Biochemist: The target is a lipoyl-binding domain-containing protein from Actinomycetota, possibly just one domain of it: MPIKVTLPQWGMGMSEGTIVEWLVSVGDEVAAGDGLVEIETAKASDTVTAPAAGTVRELIGEVDDDVPVGEVLVVIDEQE

The starting binder is an antibody Fv: VH: EVQLQQSGAELVKPGASVKLSCTASGFDFTSYYTHWVKQRPEQGLEWIGRINPSSGKTKYDPKFQGKATITADTSSNTAYLQLSSLTSEDTAVYYCARESHFDYWGQGTTLTVSS VL: DIVLTQSQKFMSTSVGDRVSVTCKASQNIEKALAWYQQKPGQSPKALIYSADLRESGVPDRFTGSGSGTDFTLTISNVQSEDLAEYFCQQSGKWPFTFGGGTKLEIK

The predicted pose of the binder on its target:
């Protein structure tokens, strides 16, 4: 089952983040809570994590891309 | 009810500039890229570029740098595509679309550049 | 730029048939390929993303497949309303590019 993993809002007033580093590759198996991408915001950096176990299908965007909160970053094919 | 409502058809002369609009409703405009796509019958679909409306930062296909300027006004939930120094090559239908998978498209705006 | 080639510009089929539209990428784009349907006089509509994932509300008879450079959109049990042009699009490498399109006619 596909999951679109989006950039979450980590703090009040956060509207965007910058892709710093991809922590996974297409085809990787992940568990819930595994790090997917490191994001830098105006205040700090943090990691977007997998919401469920599955296979990484697509990584969206490049390092240094400016990403709005809510925009898709990763597509995961959820493990049943 | 996600909707992208585009401005009406334009007939303009070569050498002029035009500004097309795309107004979002039914979703948080600042939570998604807005993309612009050009369609001509013989050349098909071409991605022009995108804007992050929350920051105003853009990314363009190099073919459209200097031709296209993408802006956004978050107070009106509207993205804009400005085209400069118009030629017959700019005659096309222009679409806005949201999100990196282009999950929703506007209805298109026909631009005709004619003397 | 990644070139997407849809080798058949025009295809003709009948209601109830199975038809496949192909798209070949000039470089490996893994699964970063989407399919759009454009009916006459309408804007494009998203069908498939990530090569084989169906958008919400798209009938099961539309199936995407492939990875890397060779991709296929298969329409099973073709219906008269499937009269449209079908485009592939890649998002694996900047800038995003589209295939030239395949017009499907229904006899």
């Amino acid at each position: 089952m596909p999951i679109k993993v989006t950039l979450p809002q980590w703090g009040m007033g956060m509207s965007e983040g910058t892709i710093v580093e991809w922590l996974v590759s297409v085809g990787d198996e992940v568990a819930a809570g595994d790090g997917l991408v490191e994001i830098e915001t105006a205040k700090a950096s943090d990691t977007v994590t997998a919401p469920a176990a599955g296979t990484v299908r697509e990584l969206i965007g490049e390092v240094d891309d400016d990403v709005p909160v809510g925009e898709v970053l990763v597509v995961i094919d959820e493990q049943e | 009810e996600v909707q992208l409502q585009q401005s009406g058809a334009e007939l303009v002369k070569p050498g002029a500039s035009v500004k097309l609009s795309c107004t979002a409703s039914g979703f948080d405009f600042t939570s998604y890229y807005t993309h612009w796509v050009k369609q001509r019958p013989e050349q098909g679909l071409e991605w022009i570029g995108r804007i992050n409306p929350s920051s105003g930062k853009t990314k363009y296909d190099p073919k459209f740098q200097g031709k296209a300027t993408i802006t956004a006004d978050t107070s009106s939930n509207t993205a804009y595509l400005q085209l400069s120094s118009l030629t017959s090559e700019d005659t096309a239908v222009y679409y806005c679309a949201r999100e990196s998978h282009f999950d929703y498209w506007g209805q298109g705006t026909t631009l005709t550049v004619s003397s | 730029d990644i070139v997407l080639t849809q080798s058949q510009k025009f295809m003709s089929t009948s209601v109830g048939d199975r038809v496949s539209v192909t798209c070949k990428a000039s470089q490996n784009i893994e699964k970063a390929l989407a399919w759009y349907q454009q009916k006459p006089g309408q804007s494009p509509k998203a069908l498939i993303y990530s090569a084989d994932l169906r958008e919400s509300g798209v009938p099961d008879r539309f199936t995407g497949s492939g990875s890397g450079t060779d991709f296929t959109l298969t329409i099973s049990n073709v219906q008269s309303e499937d009269l449209a042009e079908y485009f592939c699009q890649q998002s694996g490498k900047w800038p995003f590019t589209f295939g030239g399109g395949t017009k499907l006619e229904i006899k």

Where do they meet?

Structural biologist: On a largely acidic surface of strands and loops. It includes target E58, E62, D65, D66 and E71, the basic K4 and R57, and nonpolar residues such as I60, P68 and V75. I mark binder residues VH or VL, numbered sequentially along each chain; unmarked residues are the target's. All structures and binding effects here are computed, not measured.

Biochemist: What does VL W94T do in CDR-L3?

Structural biologist: Predicted affinity rises. Tryptophan only grazes E62, whereas threonine hydrogen-bonds to it through both backbone and side chain, so a small hydroxyl seems to suit this carboxylate. Elsewhere, VL S50 gains contacts with R57, and VH H101 loses its hydrogen bond to K4. The substitution is kept.

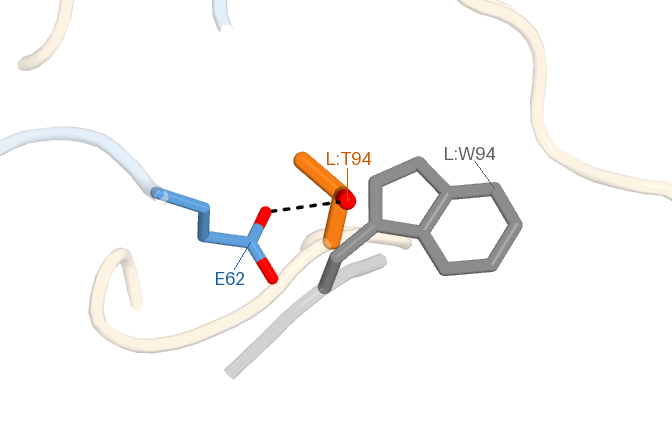
VL W94T beside target E62, with the old side chain gray, the new one orange and the target blue. Throughout, dashed lines are the polar contacts of just the one model drawn; the text goes by what most predictions agree on, which may be fewer bonds.

Biochemist: And VH S54Q, in CDR-H2?

Structural biologist: It is inferior by the score to the best design so far, the basis of every round. Serine hydrogen-bonds to the S15 backbone; glutamine, perhaps too long for that, merely rests against S15. Serine stays.

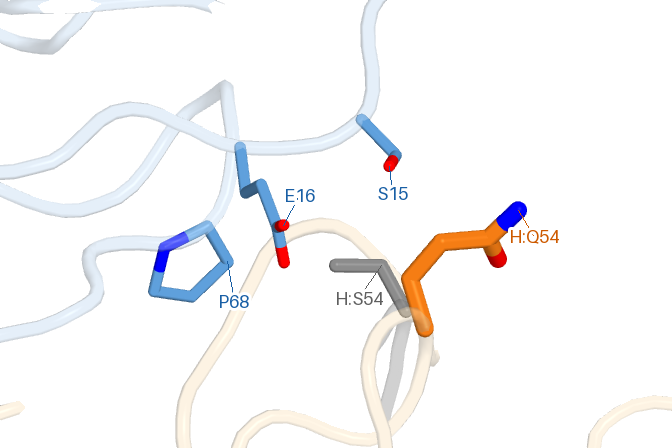
VH S54Q with target S15, E16 and P68.

Biochemist: What about VL S91R, in CDR-L3?

Structural biologist: Predicted affinity falls sharply. Serine's hydrogen bond to E58 disappears, and arginine finds no stable partner despite its complementary charge. VH S54 loses its bond to S15, and VH E99 loses its K4 salt bridge and V72 contact, suggesting that the bulk disturbs the wider fit.

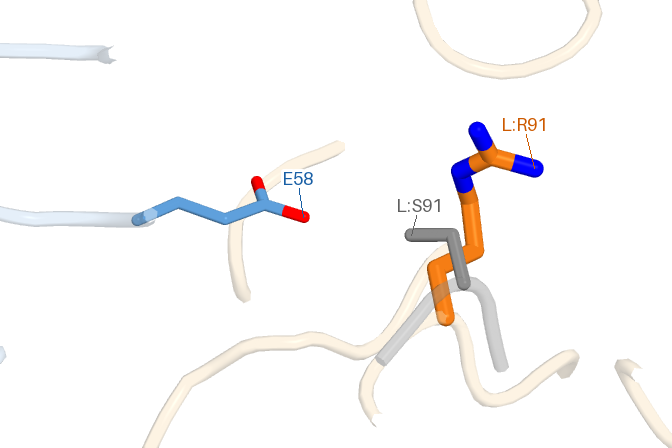
VL S91R with target E58.

Biochemist: How does VH H101F fare in CDR-H3?

Structural biologist: The modelled interaction gets weaker. Phenylalanine lies against K4, E58, I60, V72 and V75 but cannot make histidine's hydrogen bond to E58, and VH E99 again loses K4 and V72. Broader packing apparently fails to repay the polar losses.

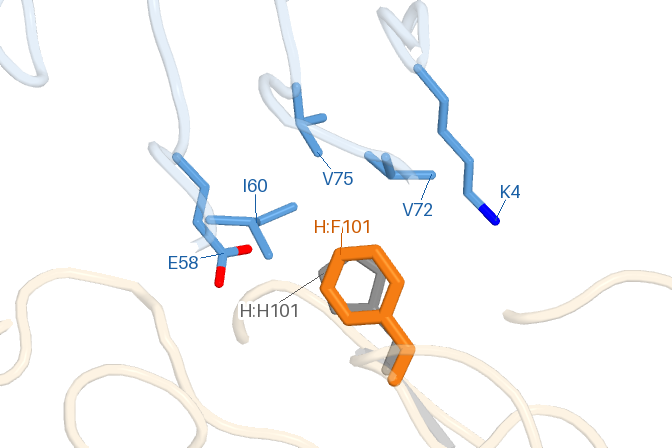
VH H101F among target K4, E58, I60, V72 and V75.

Biochemist: And next door, VH S100T?

Structural biologist: Predicted affinity is essentially unchanged. Threonine preserves serine's backbone and side-chain hydrogen bonds to E71, and its added contact with I60 brings no evident benefit. Serine is retained.

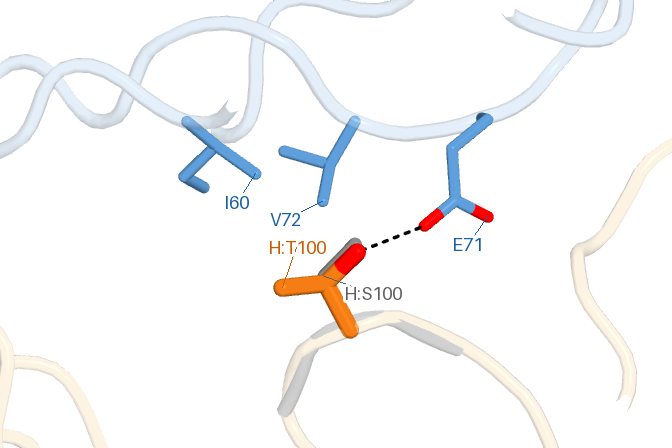
VH S100T with target I60, E71 and V72.

Biochemist: What comes of VH S31N/VL G92L, in CDR-H1 and CDR-L3?

Structural biologist: The pair is about level by the score and is not adopted. Asparagine trades serine's hydrogen bond to the V69 backbone for packing against V69, while the backbone-to-backbone bond with E71 survives. Leucine just brushes E62, where glycine has no lasting contact.

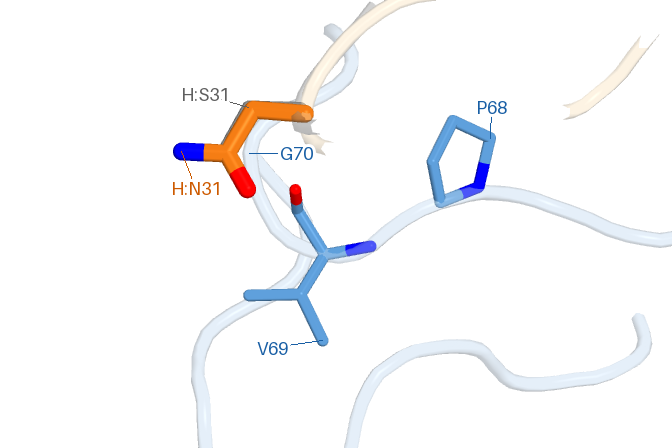
VH S31N with target P68, V69 and G70.

Biochemist: What about VH Y33S, in CDR-H1?

Structural biologist: Predicted affinity decreases greatly. Tyrosine covers D66, P68 and E71 and hydrogen-bonds to the D66 backbone. Serine gives that up, though it keeps the backbone bond to E71 and adds a side-chain one. VH S100 also loses both E71 bonds, and VH E99 its salt bridge, so the ring probably supports its neighbours too.

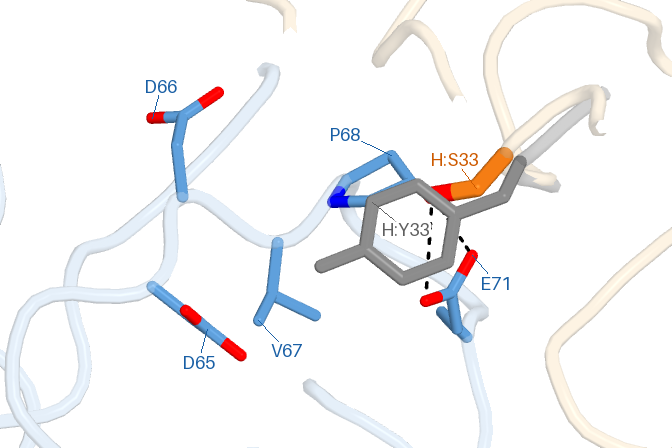
VH Y33S with target D66, P68 and E71.

Biochemist: And VL K31E/Y49D/D52Y, spanning CDR-L1, the framework and CDR-L2?

Structural biologist: The modelled interaction gets much weaker, and no reliable binding arrangement emerges. Beforehand, VL K31 lies against R57, VL Y49 against K4 and V75, and VL D52 forms a salt bridge with R57. Losing aromatic packing may matter, but no single substitution can be blamed.

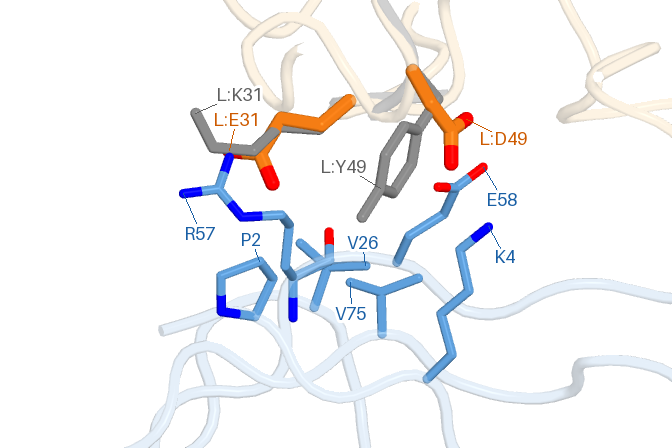
VL Y49D and VL K31E, laid onto the earlier design's pose, near target K4, V26, R57 and V75.

Biochemist: Back in CDR-H2, what does VH N52R/S54G do?

Structural biologist: It is far inferior by the score. The original asparagine hydrogen-bonds to D66 and touches P68, and the serine bonds to S15. Short polar side chains may fit best here, but the variant's placement is too uncertain to describe new contacts.

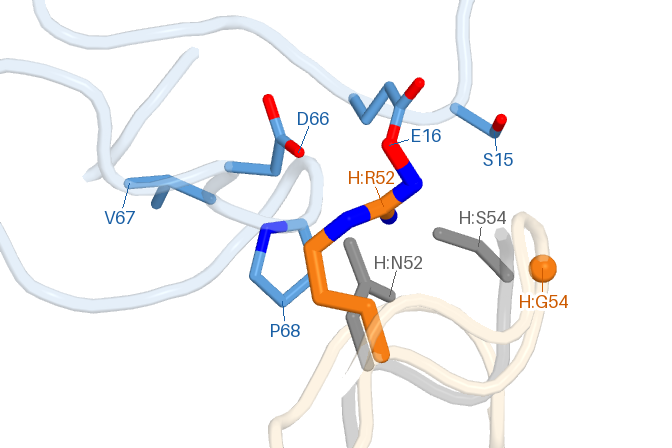
VH N52R/S54G with target S15, D66 and P68.

Biochemist: How about VH F102M/VL K31L, in CDR-H3 and CDR-L1?

Structural biologist: Predicted affinity increases, and both are carried forward. Leucine keeps lysine's packing against R57 without placing a positive charge beside it, although VL S50 stops packing there. Neither residue at VH 102 contacts the target steadily. Relief of repulsion is plausible, but the two effects are not separated.

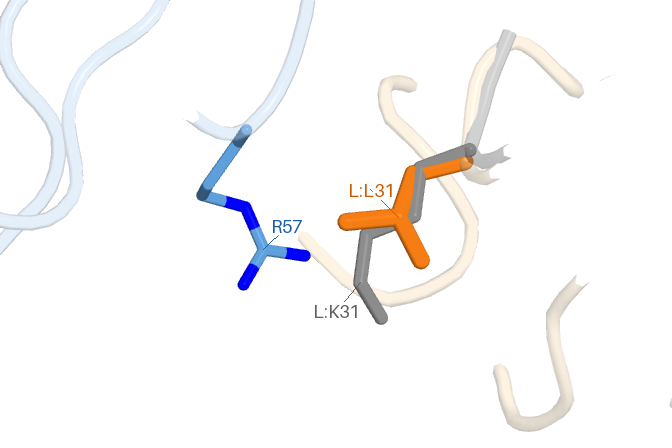
VL K31L with target R57.

Biochemist: What happens with VH H101N?

Structural biologist: Predicted affinity falls. Asparagine only skims E58 and I60, perhaps lacking the reach for histidine's E58 hydrogen bond. VH S54 gains a bond to E16, but the VH E99 salt bridge to K4 goes, as it does with phenylalanine.

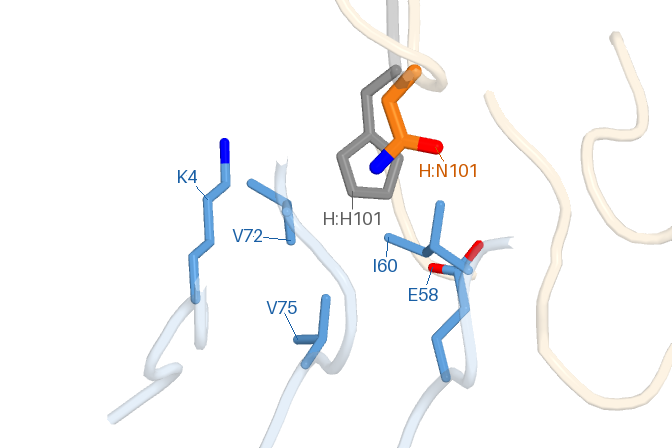
VH H101N with target K4, E58 and I60.

Biochemist: And VH S100N?

Structural biologist: The modelled interaction weakens. Like threonine, asparagine touches I60 and keeps the backbone bond to E71, but it loses the side-chain bond. That comparison points to the hydroxyl as the useful feature.

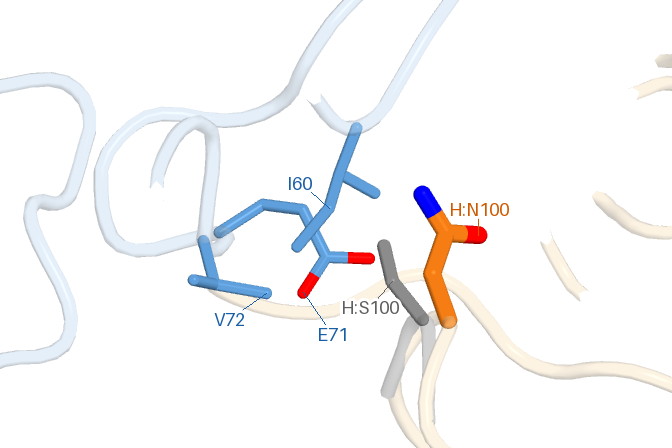
VH S100N with target I60, E71 and V72.

Biochemist: What does VH S54G/VL Y49F give?

Structural biologist: A decrease in predicted affinity. Glycine loses the bond to S15, while phenylalanine preserves tyrosine's packing against K4 and V75. Together with the glutamine result, this casts suspicion on losing serine, though the tyrosine hydroxyl might also count.

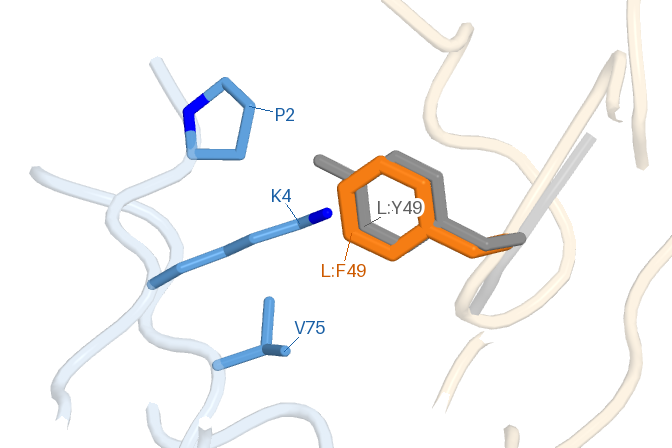
VL Y49F with target P2, K4 and V75.

Biochemist: What about VL S50L, in CDR-L2?

Structural biologist: Predicted affinity falls steeply. Serine hydrogen-bonds to R57 and E58. Leucine's side chain cannot, and it may crowd the site, though there is no dependable model of this complex to show that.

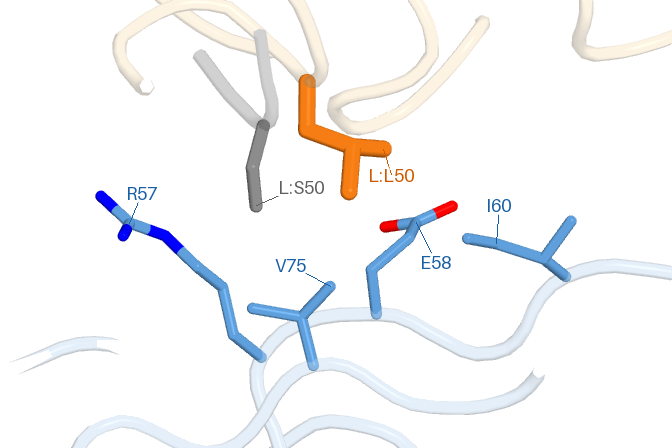
VL S50L with target R57, E58, I60 and V75.

Biochemist: And VL S50Y/L53Q/K93G, across CDR-L2 and CDR-L3?

Structural biologist: The modelled interaction becomes far weaker, again without a trustworthy placement. The same serine is gone, along with a leucine resting on P2 and R57 and a lysine grazing E62. Bulk at VL 50 could suffice, given the previous round, but the others may contribute.

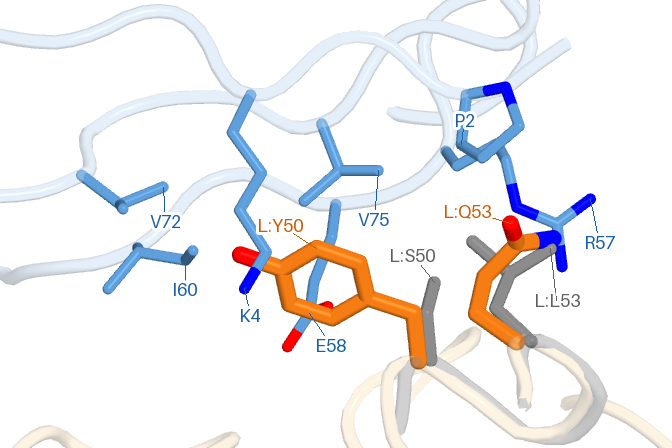
VL S50Y/L53Q, laid onto the earlier design's pose, near target P2, R57 and E58.

Biochemist: How does VH S31H/VL D52G/VL K93T fare?

Structural biologist: It is superior by the score, and all three are kept. Histidine replaces serine's V69 hydrogen bond with packing against V69 and G70, retaining the backbone bond to E71. Glycine gives up aspartate's salt bridge to R57, while VL S50 packs against R57 again. Threonine, like lysine, hardly reaches E62. The ring's packing may help, but the credit belongs to the set.

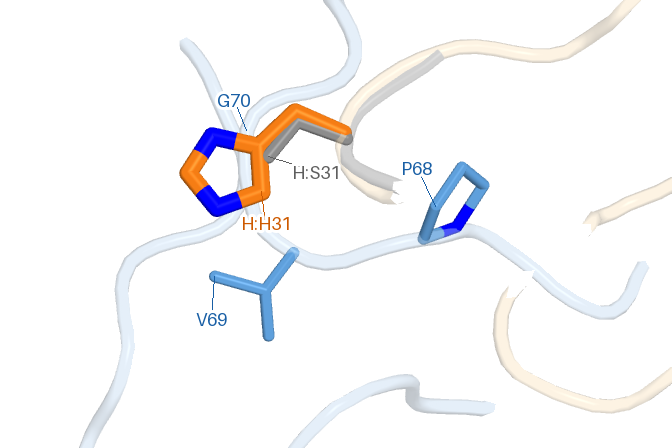
VH S31H with target P68, V69 and G70.

Biochemist: What about VL S91R/T94V?

Structural biologist: Predicted affinity decreases sharply. The hydrogen bonds to E58 and E62 give way to glancing contacts. VH H31 loses G70, VH S54 switches from S15 to E16, and VH E99 loses its salt bridge and lies against E71. Arginine alone is already costly in the earlier round, so valine's share is unclear, although it lacks threonine's hydroxyl.

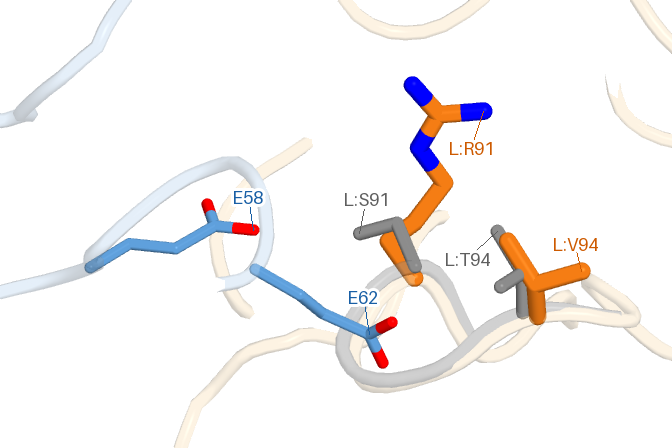
VL S91R/T94V with target E58 and E62.

Biochemist: Which design comes out best overall?

Structural biologist: The one carrying VH S31H/F102M and VL K31L/D52G/K93T/W94T. Its predicted affinity is far above the starting design's, and its interface is modelled with confidence: VH: EVQLQQSGAELVKPGASVKLSCTASGFDFTHYYTHWVKQRPEQGLEWIGRINPSSGKTKYDPKFQGKATITADTSSNTAYLQLSSLTSEDTAVYYCARESHMDYWGQGTTLTVSS VL: DIVLTQSQKFMSTSVGDRVSVTCKASQNIELALAWYQQKPGQSPKALIYSAGLRESGVPDRFTGSGSGTDFTLTISNVQSEDLAEYFCQQSGTTPFTFGGGTKLEIK

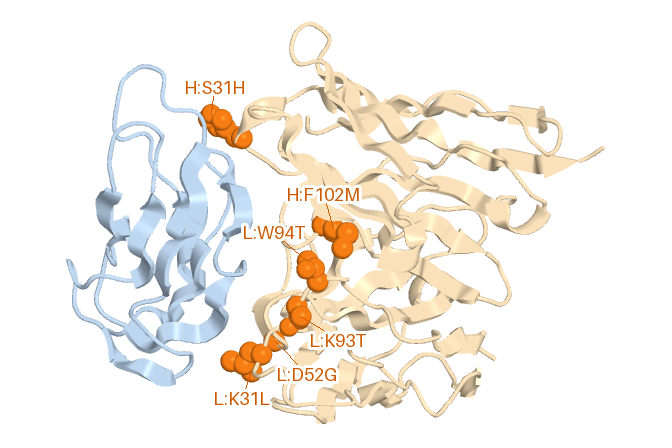
The final complex, with the target pale blue, the binder pale orange and side chains that differ from the start as orange spheres.

Biochemist: So what does this target want from a binder?

Structural biologist: The predictions favor well-placed hydrogen-bond donors facing its glutamates: serines at VL 50 and VL 91 and histidine at VH 101 for E58, threonine at VL 94 for E62, and serine or threonine at VH 100 for E71. They also favor tyrosine at VH 33 over D66 and P68, with short polar residues at VH 52 and VH 54.

Leucine at VL 31 beside R57 and histidine at VH 31 against V69 and G70 have support only in combinations. The best design retains VL Y49 against K4 and V75, the VH E99 salt bridge to K4, and the untested salt bridges from VH R50 to D65 and VH K59 to E62 and D65.

The predictions argue against bulk at VL 50 or VL 91, shrinking VH Y33 to serine, and trading hydrogen bonds to E58 or E71 for extra packing. Even on this acidic surface, an added positive charge appears to be no substitute for fit.